Mutations in a minibinder against a VOC domain-containing protein

The target was a VOC domain-containing protein, modelled with this sequence: MQFRVARHTNQINEIRDFYIKVLNFEILGEFKNHNGYDGIFIGKTDLSWHLEFTTTHENINHHFDEDDCLVFYPTTQQEYDEIIERLELHQIKPIKSKNPYWNENGISFLDPDGFVVIVSPLRIK

The starting minibinder had this sequence: MAEARRELGAARTAAERDAVFERHLRALFARVRGLKAILRKLPEGSGGAREVERQIEETRGDIIILEDLLHENRRQALQAAIAATGKYPFQ

All structures were computer models, and every effect on binding was predicted from them rather than measured.

1. The first design carried A30E/F90R. Binder A30, in helix 2, had no lasting target contact, while F90, in the C-terminal loop, lay against target L28, F41 and H50. Predicted affinity was about that of the start. E30 hydrogen-bonded to target Q78 and R90 kept only target L28, so a polar gain may have offset the lost aromatic packing.

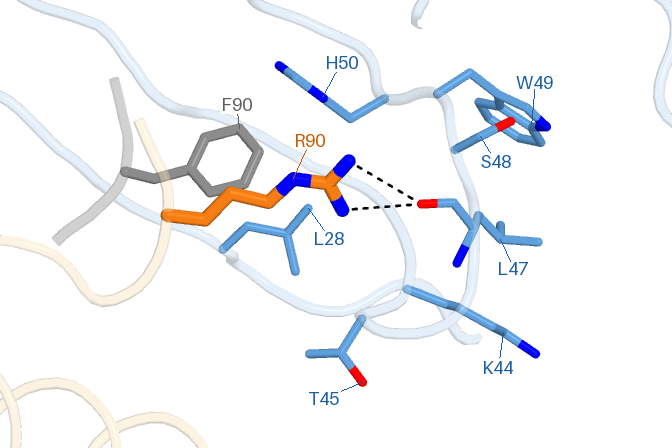
F90R near target L28, T45 and H50, with the old side chain gray, the new one orange and target residues blue. Each close-up shows one of several predicted models, with close polar atoms joined by dashes; the discussion ignores those that don't recur across predictions.

2. L78R/Y88I changed a helix 3 leucine that touched target I27, G29 and E30, and a loop tyrosine that rested on target E30 and F31. Predicted binding was essentially unchanged from the start. I88 only grazed target E30, but R78 formed a salt bridge with it and stayed against target I27, perhaps compensating for the missing ring.

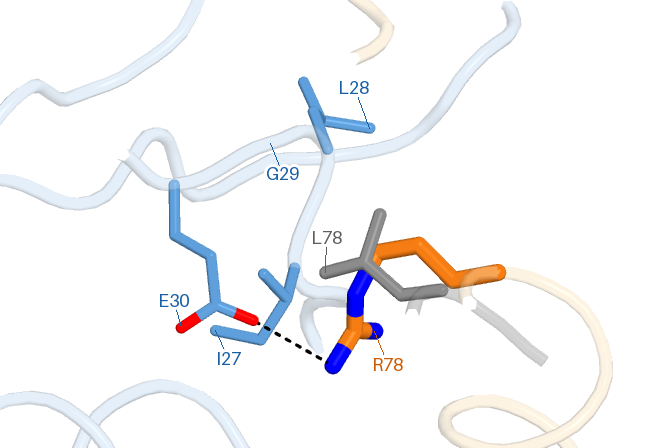
L78R beside target I27, L28, G29 and E30.

3. I64M/F90S replaced the helix 3 isoleucine contacting target L89 and the loop phenylalanine contacting target L28, F41 and H50. The design was predicted to bind about as tightly as the start. M64, also hydrophobic, still met target L89. S90 retained only target F41, and binder Q91 lost its backbone hydrogen bond to target R4, suggesting that the end of the loop contributed little.

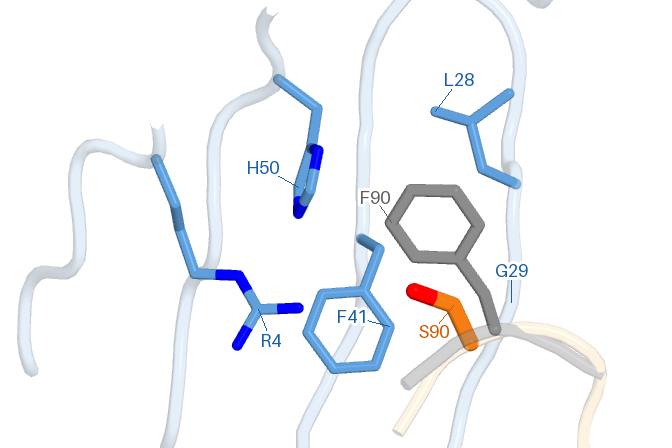
F90S with target R4, L28, G29, F41 and H50.

4. R26K/R74V altered two arginines: R26 in helix 2 touched target Q78, and R74 in helix 3 lay along target E26 in a salt bridge. Predicted affinity fell below that of the start. K26 preserved its contact, whereas V74 met target I27 instead. Loss of the charge pair was the likelier cause, although the mutations were not tested separately.

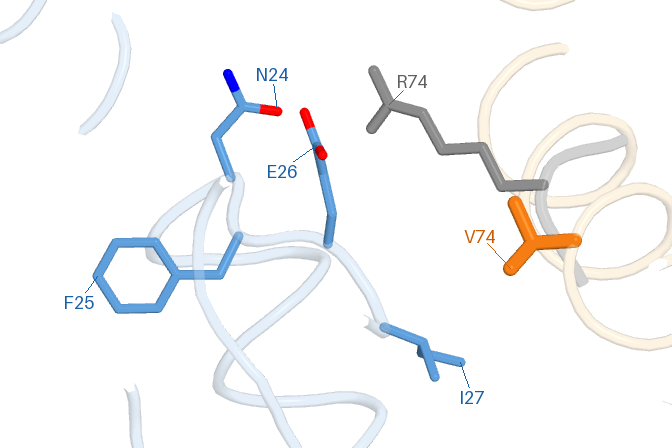
R74V beside target N24, F25, E26 and I27.

5. I63W/R74Y placed two aromatics in helix 3, where I63 had brushed target L89 and R74 had paired with target E26. This was a poorer predicted binder than the start. W63 spread across target E85, R86 and L89, and Y74 still touched target E26, but without a salt bridge. Added surface apparently could not replace the charge.

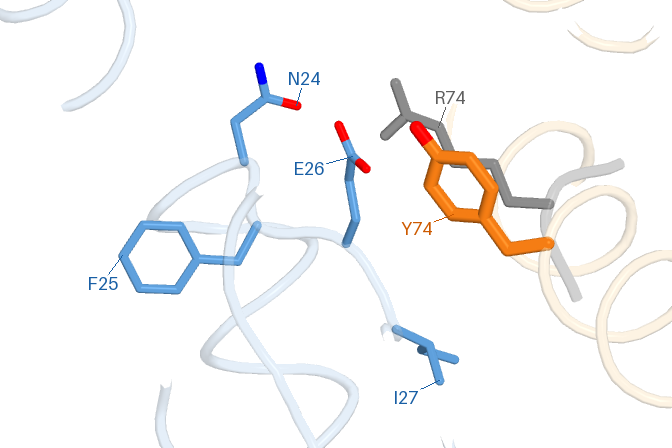
R74Y with target N24, F25, E26 and I27.

6. In R33E/H71S, the old helix 2 arginine had just reached target D81, and the helix 3 histidine had rested on target I20. The pair was predicted to weaken binding relative to the start. E33 sat close to target E85, and S71 hardly reached target I20. Repulsion between the glutamates was a plausible cause, possibly alongside reduced packing.

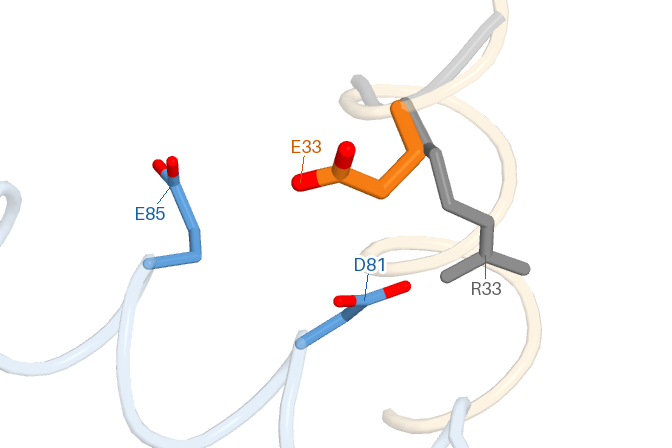
R33E near target D81 and E85.

7. P89V/Q91F changed the loop, where P89 skimmed target L28, G29 and E30 and Q91 made a backbone hydrogen bond to target R4. Predicted affinity stayed near the starting level. V89 had no steady partner and F91 only brushed target R4 and F41, so the original contacts seemed dispensable.

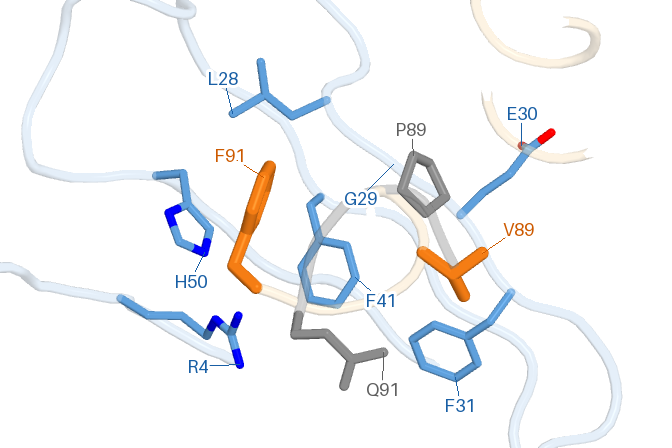
P89V/Q91F with target R4, L28, G29, E30 and F41.

8. H71S/I82R replaced two helix 3 residues, one lying against target I20 and the other grazing target E30. Compared with the start, predicted binding hardly moved. S71 made no lasting contact, R82 remained peripheral, and binder Q79 lost its hydrogen bond to target E30. Tolerance of H71S here pointed to R33E as the likelier liability in design 6.

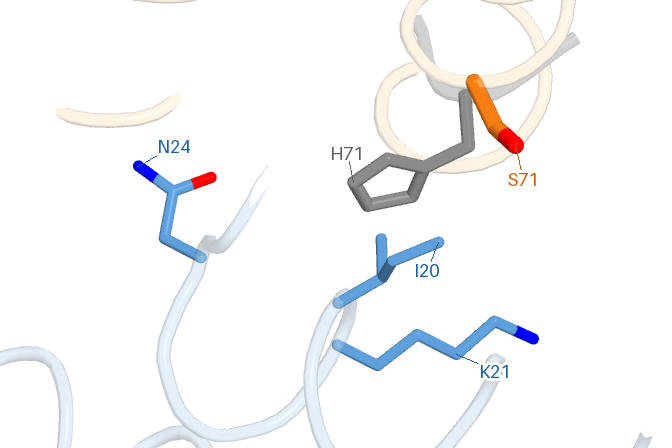
H71S near target I20, K21 and N24.

9. K36G/H71R exchanged the helix 2 lysine bridging target E85 and E88, and the histidine on target I20. The design was predicted to bind more weakly than the start. G36 lost both salt bridges. R71 touched target I20 and K21 and hydrogen-bonded to the I20 backbone, but approached target R86. Lost attraction, new repulsion or a helix loosened by glycine could each have contributed.

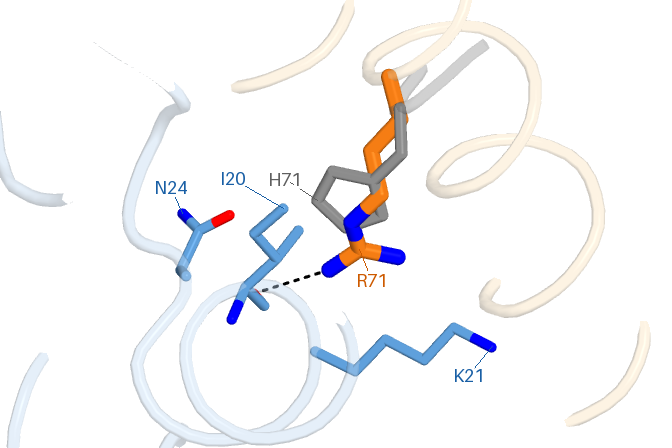
H71R with target I20, K21 and N24.

10. F29K/R60W changed F29 in helix 2, which covered target E82, E85 and R86, and R60 in helix 3, which bridged target E85 and E88 and touched L89. Predicted affinity was lower than at the start. K29 paired with target E82 but lay near the positive R86. W60 covered target E82, E85, R86 and L89, yet the salt bridges from both binder positions 60 and 36 disappeared, probably outweighing the added packing.

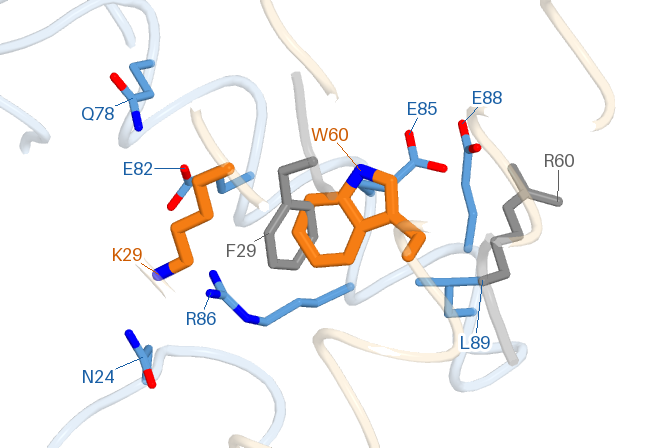
F29K/R60W facing target E82, E85, R86, E88 and L89.

11. G47P/Q79K altered helix 3 at a glycine with no steady target contact and a glutamine hydrogen-bonded to target E30. Predicted binding was comparable to that of the start. Neither new residue engaged the target, again suggesting that this hydrogen bond mattered little.

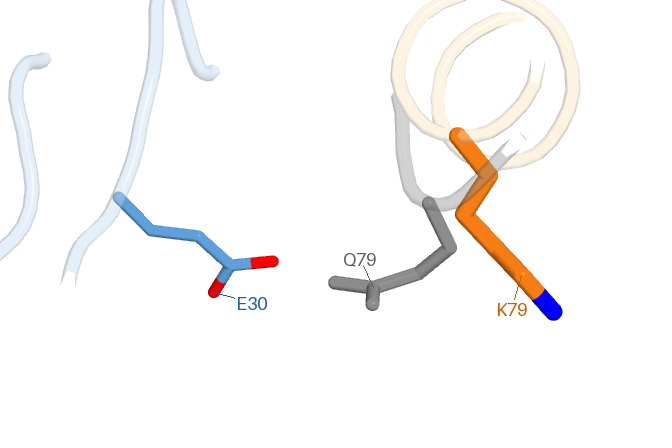
Q79K with target E30.

12. R33K/R75Y replaced a helix 2 arginine that grazed target D81 and a helix 3 arginine without a steady partner. Predicted affinity rose above that of the start, and both mutations were carried forward. K33 formed a salt bridge with target D81, while Y75 lay against target I27 and E30 and hydrogen-bonded to the latter. Either could explain the gain: lysine complements the acidic target helix, and tyrosine offers the strand both a ring and a hydroxyl.

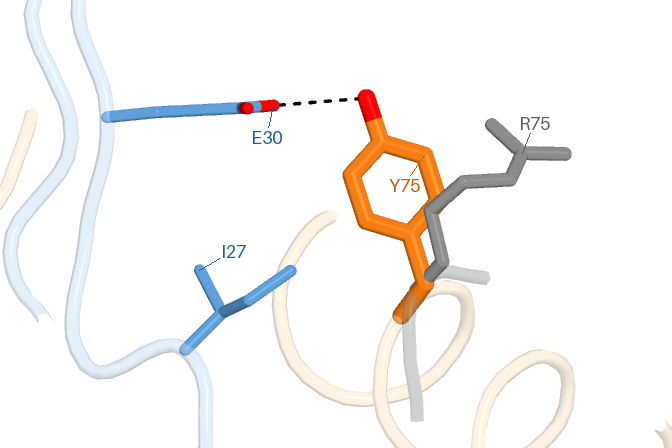
R75Y beside target I27 and E30.

13. D68E/R74P, made on design 12, changed the helix 3 residues salt-bridged to target K21 and E26, respectively. The result was predicted to bind far more weakly. Neither new residue held a target contact, the binder shifted, and its Y75 lost the hydrogen bond to target E30. Beyond the missing charge pairs, proline may have distorted the helix.

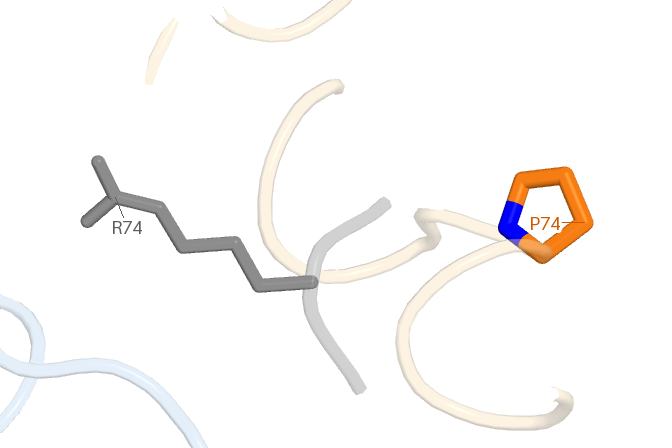
R74P, with the old binder laid onto the new pose and no target residue near enough to draw.

14. L70K/A81H, also made on design 12, altered two helix 3 residues lacking steady target contacts. This was a better predicted binder and became the best design so far, with both mutations retained. K70 hydrogen-bonded to target N24 despite lying near target R86, while H81 found no partner. Binder Y88 exchanged some packing for a hydrogen bond to the backbone of target E30. The new bonds may have outweighed the like-charge repulsion.

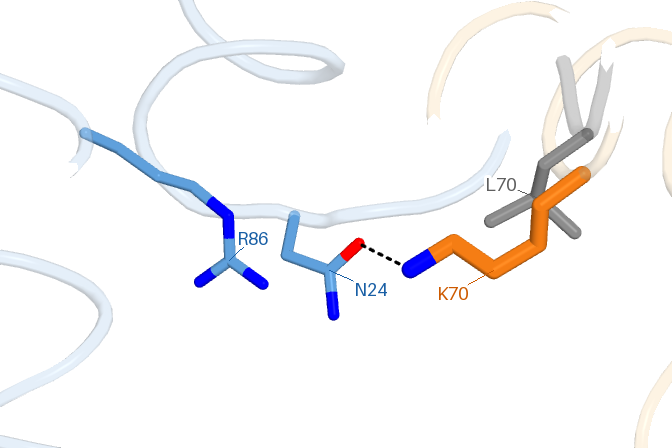
L70K near target N24 and R86.

15. I63V/D68N changed helix 3 of design 14, in which I63 rested on target L89 and D68 only brushed target K21. The mutations were predicted to weaken binding. V63 and N68 kept much the same contacts, and binder E67 lost its packing against target R86. The contacts gave no clear explanation, though a smaller hydrophobic surface or the lost negative charge might have mattered.

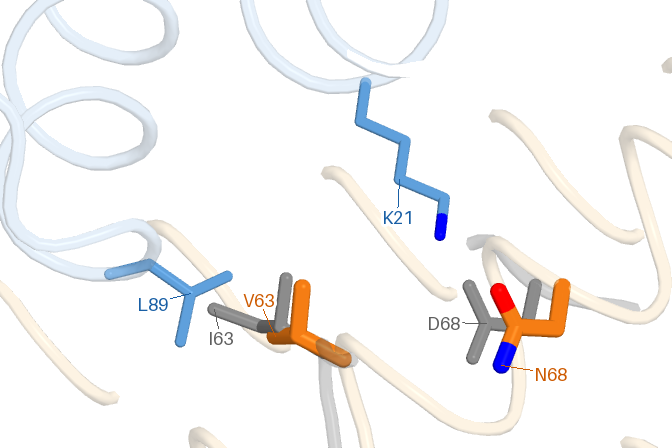
I63V/D68N with target K21 and L89.

16. R74T/L78W replaced the arginine paired with target E26 and the leucine against target I27 and L28. Predicted affinity fell far below that of design 14. W78 extended along target I27 through E30, but T74 merely grazed target I27, and binder K70 lost its bond to target N24. As in design 5, more aromatic surface seemed unable to make up for the salt bridge.

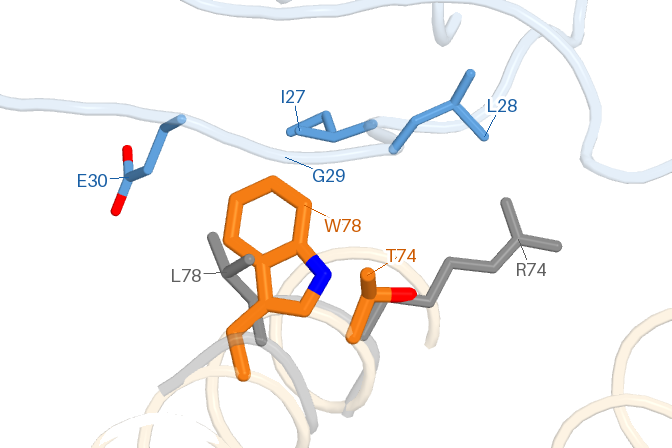
R74T/L78W with target I27, L28, G29 and E30, the old binder laid onto the new pose.

17. E22D/R74M shortened a helix 2 glutamate that skimmed target N24 and substituted the arginine bridging target E26. The design was a much poorer predicted binder than design 14. D22 had no lasting contact, and binder K70 again lost its bond to target N24. M74 lay against target E26 and I27, implying that a long side chain without the charge was insufficient.

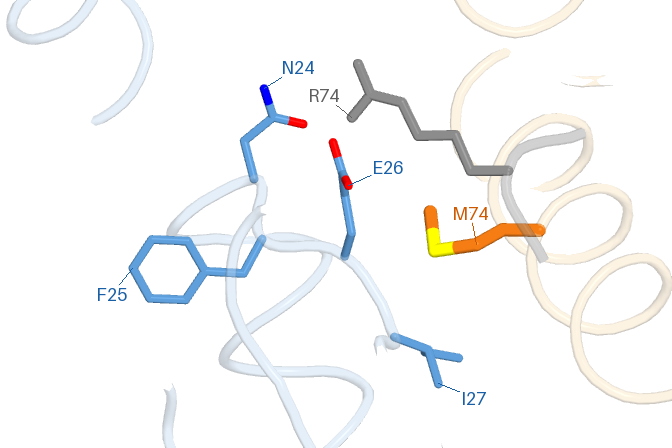
R74M beside target N24, F25, E26 and I27.

18. V32N/Y88N changed V32 in helix 2, which touched target E85, and Y88 in the loop, which met target G29 and F41 and bonded to the E30 backbone. Predicted affinity was far lower than for design 14. N32 hydrogen-bonded to target E85 and N88 kept the backbone bond, but the ring's contacts vanished and binder I64 left target L89. Since design 2 tolerated isoleucine at 88, lost hydrophobic packing or asparagine's poor fit to a helix seemed likelier than a strict need for tyrosine.

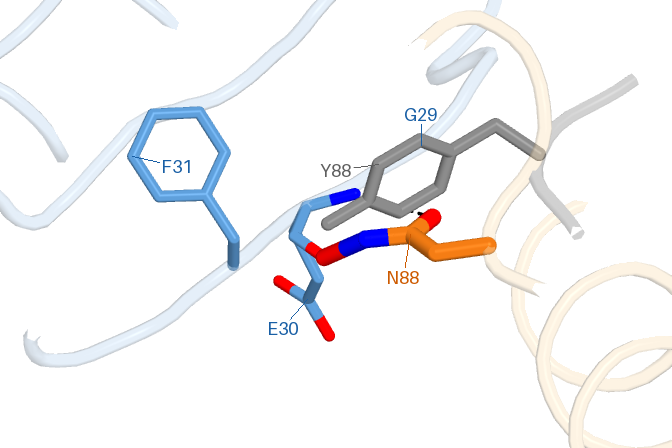
Y88N with target G29, E30 and F31, the old binder laid onto the new pose.

The best overall was design 14, which carried R33K/L70K/R75Y/A81H and was predicted to bind far more tightly than the start. Its sequence was: MAEARRELGAARTAAERDAVFERHLRALFARVKGLKAILRKLPEGSGGAREVERQIEETRGDIIILEDLKHENRYQALQAHIAATGKYPFQ

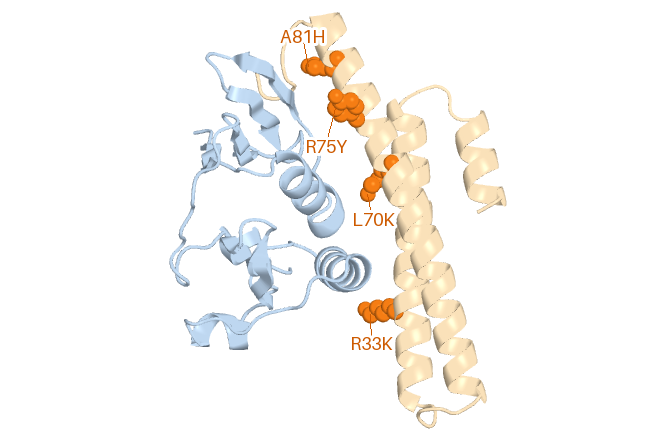
The final complex, with the target pale blue, the binder pale orange and side chains differing from the start as orange spheres.

The predictions favored positive binder residues opposite the target's acidic ones: K33 at target D81, K36 and R60 at target E85 and E88, and especially R74 at target E26. Every design lacking R74 had lower predicted affinity, although each carried a second mutation. Around these pairs, the models favored hydrophobic binder residues at 29, 32, 63 and 64 against the target helix spanning E82 to L89, and acidic ones at 67 and 68 near target R86 and K21. A hydrogen-bond donor at binder position 70 for target N24 and a tyrosine at 75 for target I27 and E30 each accompanied a predicted gain.

Binder positions 71, 78, 79 and 88 to 91 tolerated some substitutions in the starting design. The predictions disfavored designs that traded salt bridges for bulk, put an acid at 33 beside target E85, replaced hydrophobic contacts at 32 and 88 together with asparagine, or introduced glycine or proline at helical positions touching the target.